Client: My target is a bacterial RimJ/RimL family N-acetyltransferase: MHNNTGIKRFERIETQSLIFRRPRREDAEAIFARYASDPEVTRFLGWPRHKNIGDSLAFIEMSDTGWSGFPVGSYLIESRETGELLGSSGLVFETVLRASLGYVFARDAWGKGYATETALAMKEIGRMAGLIRLYALCHVENIRSARVLEKSGFLLEGTLRKQYDFPNIGEGGPGDVHVYGMVYSVREVD

My starting binder is a nanobody, numbered sequentially along the chain: EVQLVESGGGLVQAGDSLRLSCTASGRIRSGDSMAWFRQAPGKEREFVSVITRRVGMADYADSVRGRFSISADSAKNTVYLQMNSLKPEDTAVYYCAVGNLRYLGGIDDESEYYHWGQGTQVTVSS

Here is the predicted structure of the unmutated complex.
């Protein structure tokens, strides 16, 4: 016999090197300090670099909206070994069947395979959530992100001219993006 | 038909460790998850831990987080539960289960699990 009040979602997930967990309000200072205010880290992101803690609180509020509306939302990413905040990721649903993937890591977490481990976990989360399609947009000059997506089994589907705004590059206008996508097999759901 | 066989239970003292194993006979899908539940005397069966088979993503009940660790050996169709720092309140029959966990909900929902083992007794004395 089940108690509906005991239904639990994957709000916290452990992988080989990482812990993914739902953001909380008390995380705002760490989010700001570790990655969201860093110009180098945020250069190719589609959201404005955080200027103060309030921006980080707004991100957490947006994350809560995502978790309220869909099977999953945003995750903060911590080192399984040290507990240190490393970055964030998550799925942004366009519909219950289609979502996009994003991730960002603090500068000292680069080059350690964490982004690939994250993309693989989010692919599995997407499959379990019932997605048909998962995709990611990356700036054409963002070679690291493109490499991560390729290693994670996403396919380059095309390059869109001036399709996505990059508020942290120059004066913050639209730029060219690669579209990396994947489509889940029906057999994998069964 | 898939059958799940748990092993590794026993009687231990508070603070001790135990390692439970669960082996599936037959084929489980790569998209399935394997979980541990437990039932203490006089209580409802409760979720302990889950691991997905495809990528090895794991989660835990709050009461065991940091003390228990779940792992899997997909080549042997086996899941393990390493239980450290055991407490008397961990005393229970521990059940292995396999389920699909559709839409990422209900990791603690018994109805999402369609194969169950017979259980193995873990008793922790003070």
């Amino acid at each position: 016999m089940h108690n509906n009040t005991g239904i639990k979602r994957f709000e916290r997930i452990e992988t080989q090197s990482l812990i993914f967990r739902r953001p909380r309000r008390e995380d705002a200072e760490a989010i700001f300090a570790r990655y969201a205010s860093d110009p180098e880290v945020t250069r190719f992101l589609g959201w404005p670099r955080h200027k103060n803690i309030g921006d980080s609180l707004a991100f957490i509020e947006m994350s809560d909206t995502g978790w309220s509306g869909f099977p999953v939302g945003s995750y903060l990413i911590e080192s399984r070994e040290t507990g240190e905040l490393l970055g964030s990721s998550g799925l942004v649903f366009e519909t219950v069947l289609r979502a996009s993937l994003g991730y960002v890591f603090a500068r000292d977490a680069w080059g350690k395979g964490y982004a690939t481990e994250t993309a693989l976990a989010m692919k599995e989360i997407g499959r379990m959530a019932g997605l048909i399609r998962l995709y990611a947009l990356c700036h054409v000059e963002n070679i690291r992100s493109a490499r991560v997506l390729e290693k994670s089994g996403f396919l380059l589907e095309g390059t869109l001219r001036k399709q996505y705004d990059f508020p942290n590059i120059g004066e913050g206008g639209p730029g060219d993006v690669h579209v990396y996508g994947m489509v889940y097999s029906v057999r994998e759901v069964d | 038909e898939v059958q799940l066989v748990e092993s590794g239970g026993g009687l231990v003292q508070a603070g001790d460790s135990l390692r439970l194993s669960c082996t599936a006979s037959g084929r489980i899908r790569s998209g399935d998850s394997m979980a541990w539940f437990r039932q203490a005397p006089g209580k409802e069966r409760e979720f302990v831990s889950v691991i997905t088979r495809r990528v090895g993503m794991a989660d835990y009940a709050d009461s065991v987080r940091g003390r228990f660790s779940i792992s899997a050996d997909s080549a042997k169709n086996t899941v393990y539960l390493q239980m450290n720092s055991l407490k008397p309140e961990d005393t229970a029959v521990y059940y292995c289960a396999v389920g699909n966990l559709r839409y990422l909900g209900g990791i603690d929902d018994e109805s999402e699990y369609y194969h169950w083992g017979q259980g193995t007794q873990v008793t922790v004395s003070s």

Where do they meet?

Consultant: The nanobody, mainly through CDR2 and CDR3, covers a helical stretch of the target around Phe10, the Arg12–Glu14 strand, and the helix carrying Glu124, Arg127 and Met128. All structures and outcomes here are model predictions, not measurements. We compare each variant with the incumbent, the best design so far.

Client: Is Gly56→Ser with Met57→Ile, both in CDR2, a gain or a loss for binding?

Consultant: A predicted gain, so it becomes the incumbent. Ile57 keeps methionine's packing against target Ile13, Ala121 and Glu124, though not Ile125. Ser56, like glycine, only grazes target Glu14 and Thr15. A less flexible hydrophobic side chain may suit position 57, but neither substitution can be credited alone.

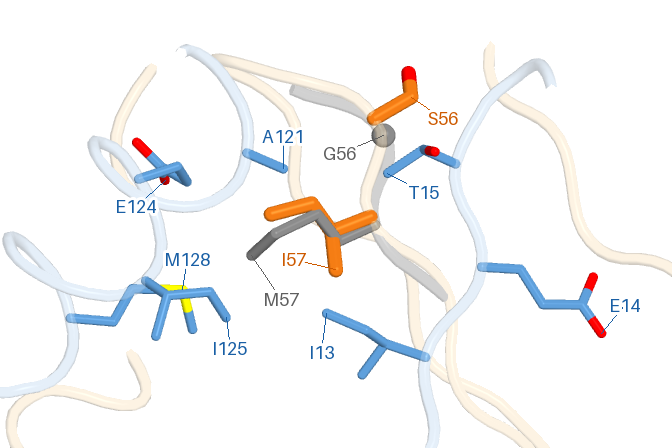
Met57→Ile and Gly56→Ser near target Ile13, Glu14, Ala121 and Glu124, with old side chains gray, new ones orange and target residues blue. Throughout, dashed lines are the polar contacts of just the one model drawn; some don't hold up in repeat predictions, and the text doesn't count them.

Client: Do Ser56→Gly, Ile57→Arg and CDR3's Tyr103→Thr make the binder stick better?

Consultant: No, predicted binding is far worse, and the model cannot place the binder reliably. Tyr103 packs against target Gly130 in the incumbent, and Ile57 fills a largely hydrophobic patch. Putting a charge in that patch could be costly, though the substitutions are not separated.

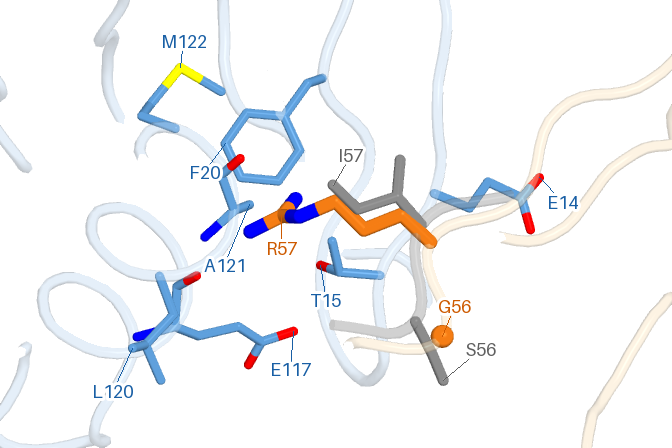
Ile57→Arg and Ser56→Gly, laid onto the earlier pose, near target Glu14, Glu117, Leu120 and Ala121.

Client: Is Leu101→Lys with Tyr103→Ile, in CDR3, an improvement over the incumbent?

Consultant: No, a large predicted step backward. Lys101, like leucine, merely brushes target Met128. Ile103 keeps the backbone hydrogen bond to Met128 and trades target Gly130 for Phe10, Val72 and Ile125. However, binder Arg54 loses its salt bridge to target Glu124, so new packing may come at the expense of contacts elsewhere.

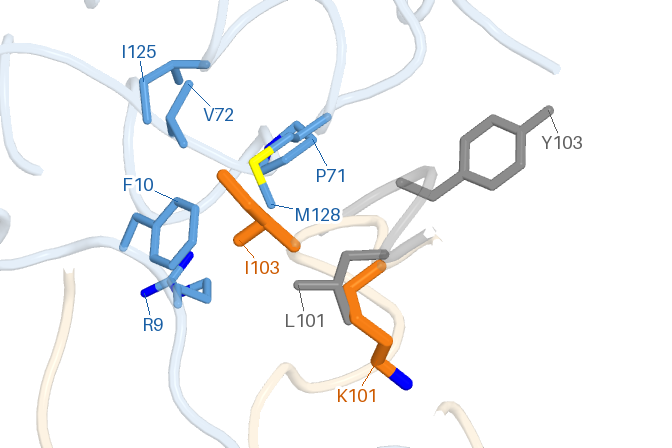
Tyr103→Ile and Leu101→Lys, with the old binder laid onto the new pose, near target Phe10, Val72, Ile125 and Met128.

Client: Do Arg54→Ser in CDR2 and Gly106→Ser in CDR3 bring stronger binding?

Consultant: No, modelled binding weakens sharply, with no dependable placement. The incumbent's Arg54 forms salt bridges with target Glu124 and Glu188, which a short, neutral serine cannot replace. Gly106 lies lightly against target Ile7 and Lys8, and its substitution may also contribute.

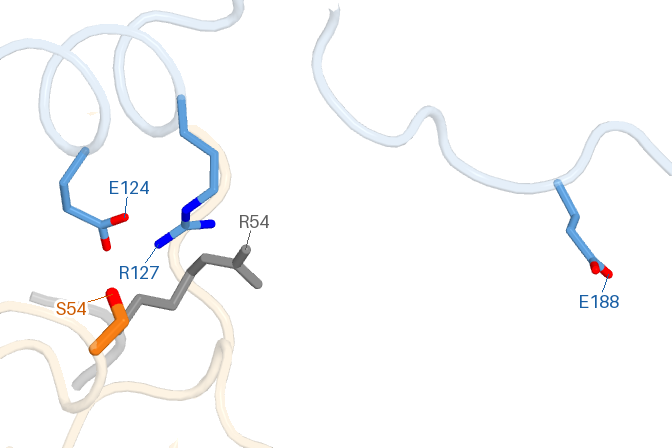
Arg54→Ser near target Glu124, Arg127 and Glu188.

Client: Claim: the CDR3 variant Gly106→Leu with Asp108→Glu binds about as well as the incumbent. True or false?

Consultant: False; it is predicted to bind far worse. Leu106 gains packing on target Ile7, but Glu108 holds no lasting contact, whereas aspartate packs on target Lys8 and hydrogen-bonds to its backbone. Binder Phe47, Asp59 and Tyr60 also let go of Lys8. Keeping the charge does not preserve this arrangement.

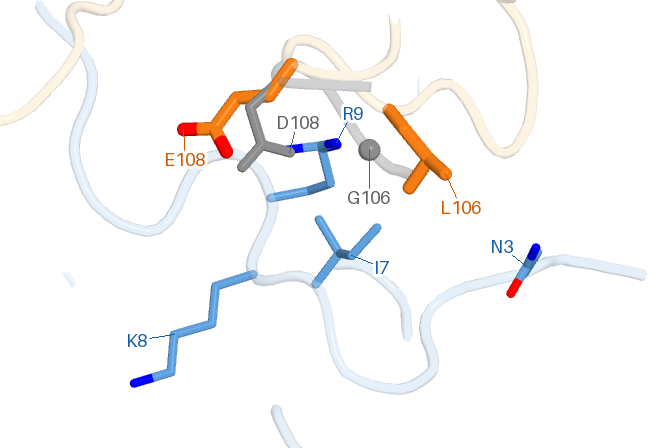
Asp108→Glu and Gly106→Leu near target Asn3, Ile7, Lys8 and Arg9.

Client: Is Gly105→Tyr, in CDR3, a gain or a loss?

Consultant: A computed gain, and we carry it forward. Tyrosine only skims target Ile7, as glycine does, so its own contacts don't explain this. The effect may be indirect: binder Thr52 now packs on target Phe10, and binder Ile107 on target Arg9.

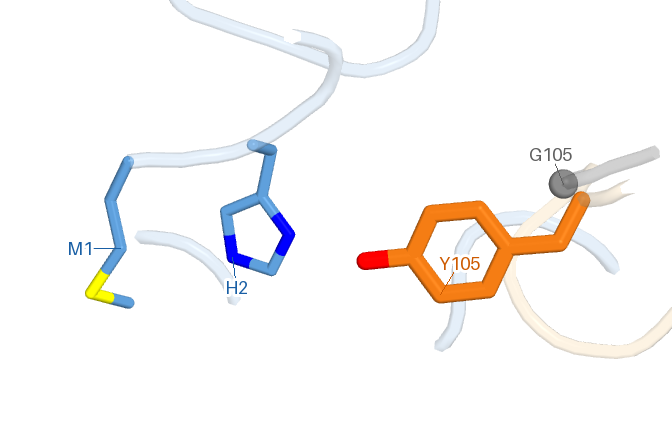
Gly105→Tyr near target Met1 and His2.

Client: Does Gly31→Ala, in CDR1, make it stick better?

Consultant: No, it makes predicted binding much worse. The backbone hydrogen bond to target Arg127 survives, and binder Ile57 gains target Phe10. But binder Thr52 leaves Phe10, Arg54 stops packing on target Arg127, and Asp59 loses its salt bridge to target Lys8. In this setting, the added methyl seems to disturb the wider fit.

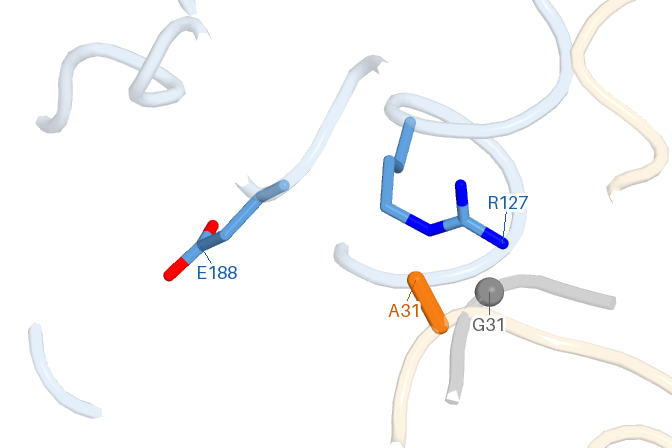
Gly31→Ala near target Arg127 and Glu188.

Client: Are Arg29→Tyr, Ile57→Tyr and Ile107→Gly, one in each CDR, an improvement together?

Consultant: No, a big step backward in the prediction, and the binding position is uncertain. Arg29 has no steady contact to lose. Tyrosine may be too bulky for Ile57's patch, while glycine removes the side chain that packs along target Lys8, Arg9 and Phe10. Either could matter.

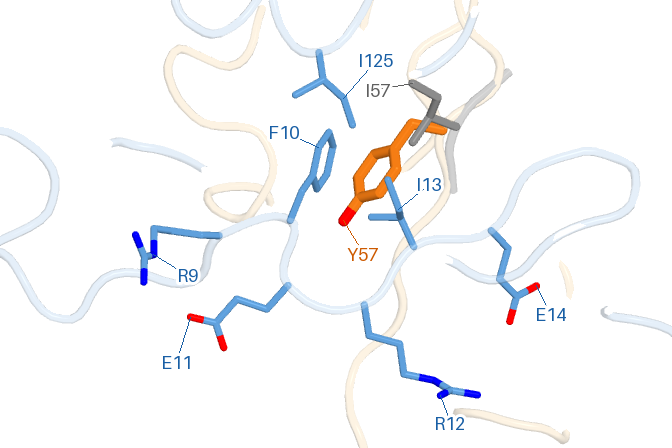
Ile57→Tyr, laid onto the earlier pose, near target Phe10, Ile13, Glu14 and Ile125.

Client: Does Arg54→Asp with Gly106→Trp bring stronger binding?

Consultant: No, expected binding is far weaker, and no trustworthy complex emerges. Aspartate would face target Glu124 and Glu188 with a like charge instead of bridging to them, and tryptophan may crowd target Ile7 and Lys8. Again, the two effects cannot be disentangled.

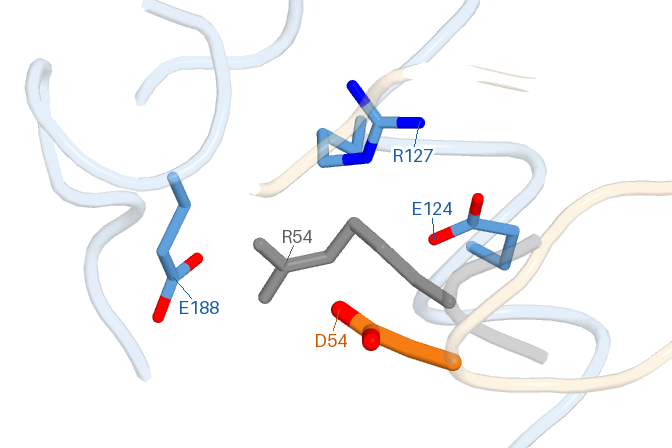
Arg54→Asp near target Glu124, Arg127 and Glu188.

Client: Claim: with Ser30→Arg and Gly31→Arg in CDR1 and Thr52→Ile in CDR2, binding is about equal. True or false?

Consultant: False; it is computed to be far worse, with the binder's placement unresolved. In the incumbent, Ser30 grazes target Asp190, Gly31's backbone bonds to target Arg127, and Thr52 packs against target Phe10 and Met128. Two extra positive charges near Arg127 might repel it, or isoleucine might crowd position 52.

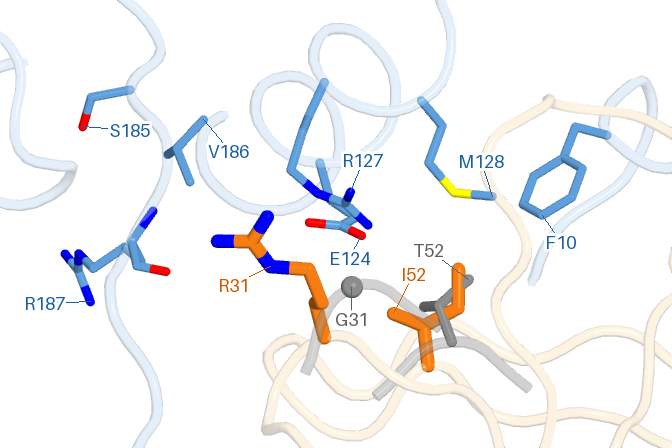
Thr52→Ile and Gly31→Arg near target Phe10, Glu124, Arg127 and Met128.

Client: Gain or loss for Ile57→Val, CDR2's Asp59→Leu, and Leu101→Gly?

Consultant: A large predicted loss. The shorter Val57 no longer reaches target Ile125. Leu59 keeps target Phe10 and Ile13 but gives up the Lys8 salt bridge. Gly101 exchanges packing on target Met128 for a backbone hydrogen bond to Arg127. Trimming two hydrophobic side chains plausibly loosens the fit.

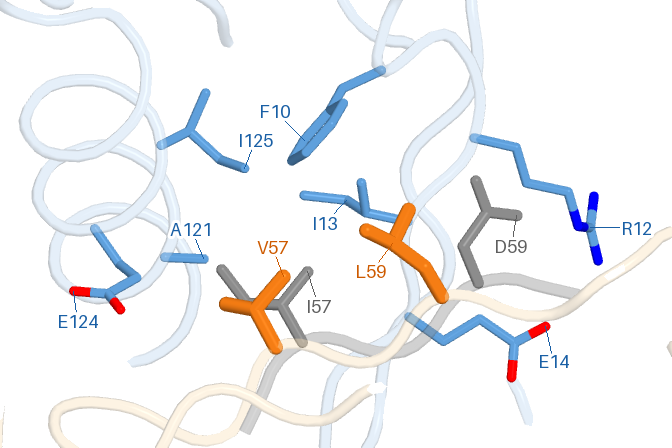
Ile57→Val and Asp59→Leu near target Phe10, Ile13, Ala121 and Ile125.

Client: Does Asp59→Leu alone make it stick better?

Consultant: No, predicted binding stays roughly where it is, so the incumbent remains. Leucine packs on target Arg9, Phe10 and Ile13, and binder Phe47 moves from target Lys8 to Arg9. This packing appears to offset the lost salt bridge. It also suggests the previous loss depends on the substitutions at 57 or 101.

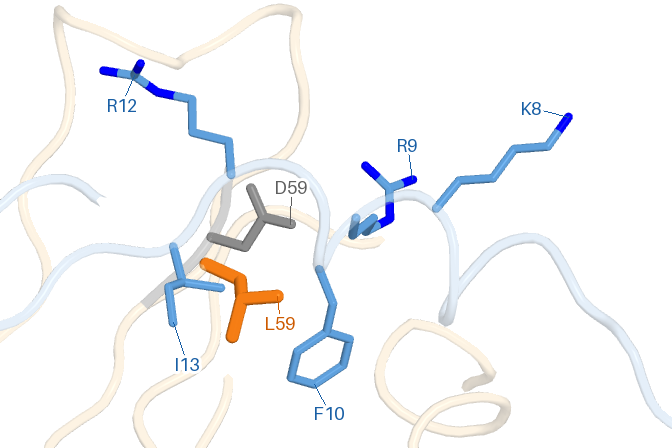
Asp59→Leu near target Lys8, Arg9, Phe10 and Ile13.

Client: Is Arg27→Lys, in CDR1, an improvement?

Consultant: No, it is modelled as on par, and we keep arginine. That residue only brushes target Asp190, and lysine makes no persistent contact, so little seems to be at stake at this edge.

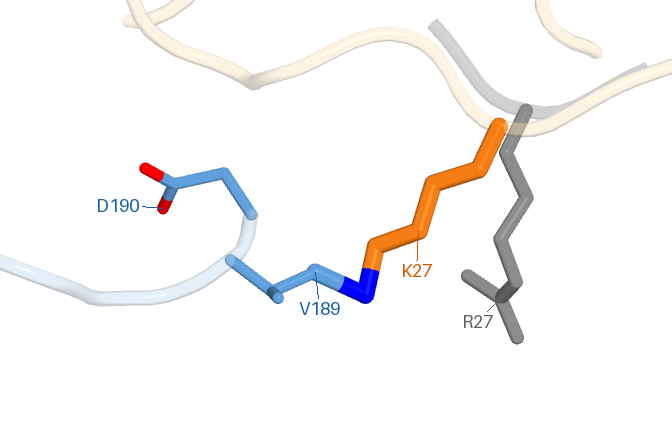
Arg27→Lys near target Val189 and Asp190.

Client: Do Gly31→Ala, Asp59→Leu and Tyr105→Gly together bring stronger binding?

Consultant: Yes, stronger binding is predicted, making this the incumbent. The binder shifts on the target. Ala31 drops the bond to target Arg127, which instead gains a salt bridge from binder Asp32 and a backbone hydrogen bond from Leu101. Leu59 packs on target Arg9, Phe10 and Ile13, while Gly105, like tyrosine, makes only glancing contact.

Separately, Ala31 is a large predicted loss, Leu59 is neutral, and Gly105 reverses an earlier gain. The benefit therefore seems to belong to the combination and its new pose.

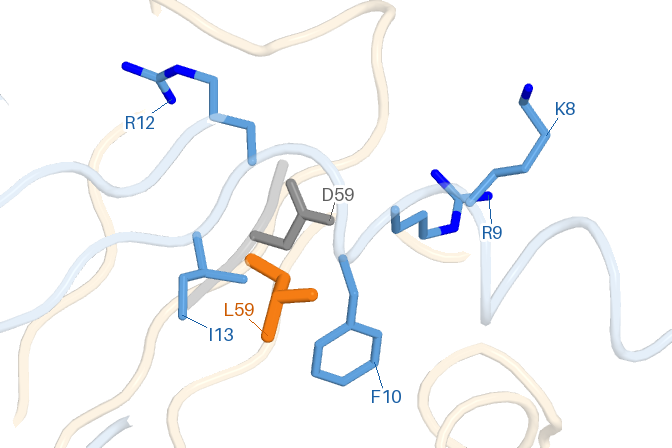
Asp59→Leu near target Lys8, Arg9, Phe10, Arg12 and Ile13.

Client: Claim: Asp108→Gly leaves binding about equal. True or false?

Consultant: False; predicted binding is far worse. In this pose, Asp108 forms a salt bridge with target Arg9 and hydrogen-bonds to the backbone of target Gly6. Glycine does neither, and binder Ile107 also loses its packing on both residues. The aspartate apparently anchors this part of CDR3.

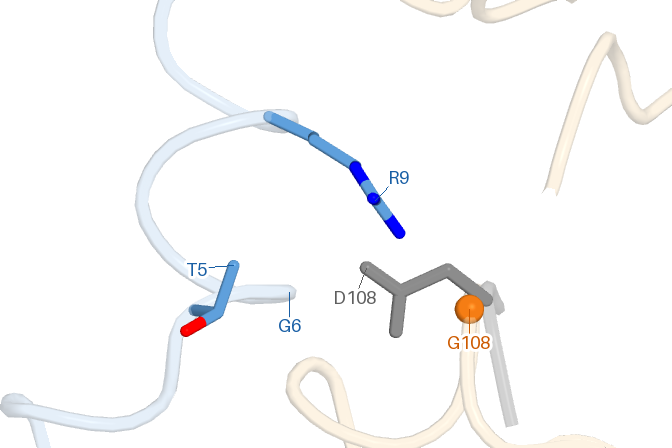
Asp108→Gly near target Thr5, Gly6 and Arg9.

Client: Which design is best overall?

Consultant: The one carrying Gly31→Ala, Gly56→Ser, Met57→Ile and Asp59→Leu relative to the start. It is predicted to bind far better than the starting nanobody, with a confidently modelled interface: EVQLVESGGGLVQAGDSLRLSCTASGRIRSADSMAWFRQAPGKEREFVSVITRRVSIALYADSVRGRFSISADSAKNTVYLQMNSLKPEDTAVYYCAVGNLRYLGGIDDESEYYHWGQGTQVTVSS

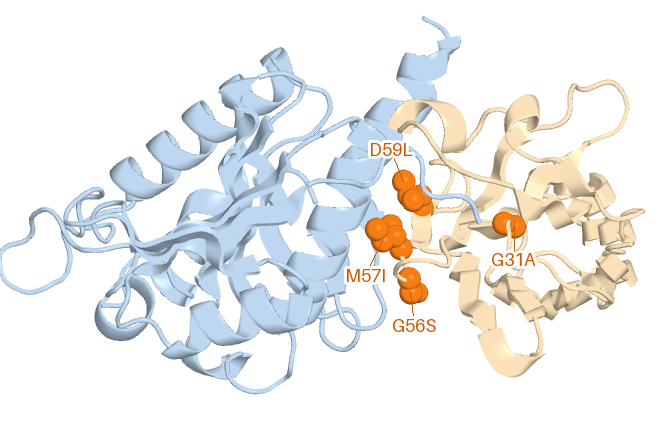
The final complex, with the target pale blue, the binder pale orange and side chains that differ from the start as orange spheres.

Client: What does this target want from a binder?

Consultant: The predictions favor medium-sized hydrophobic side chains at the centre: binder Ile57 against target Ile13 and Ala121, Leu59 and Ile107 against Arg9 and Phe10, Leu104 against Phe10 and Met128, and Leu101 against Met128. Binder Ala58 adds a backbone hydrogen bond to the target strand at Glu14.

Around these, they favor binder Asp108 pairing with target Arg9, Asp32 pairing with Arg127, and Arg54's long side chain lying along Glu124 and Arg127.

They most directly discourage removing the Asp108 side chain. Variants that replace Arg54 or Gly106, or put arginine, tyrosine or valine at 57, also fare badly, though always alongside other substitutions. Treat positions 31, 59 and 105 as a set, since the predictions favor Ala31 only together with Leu59 and Gly105.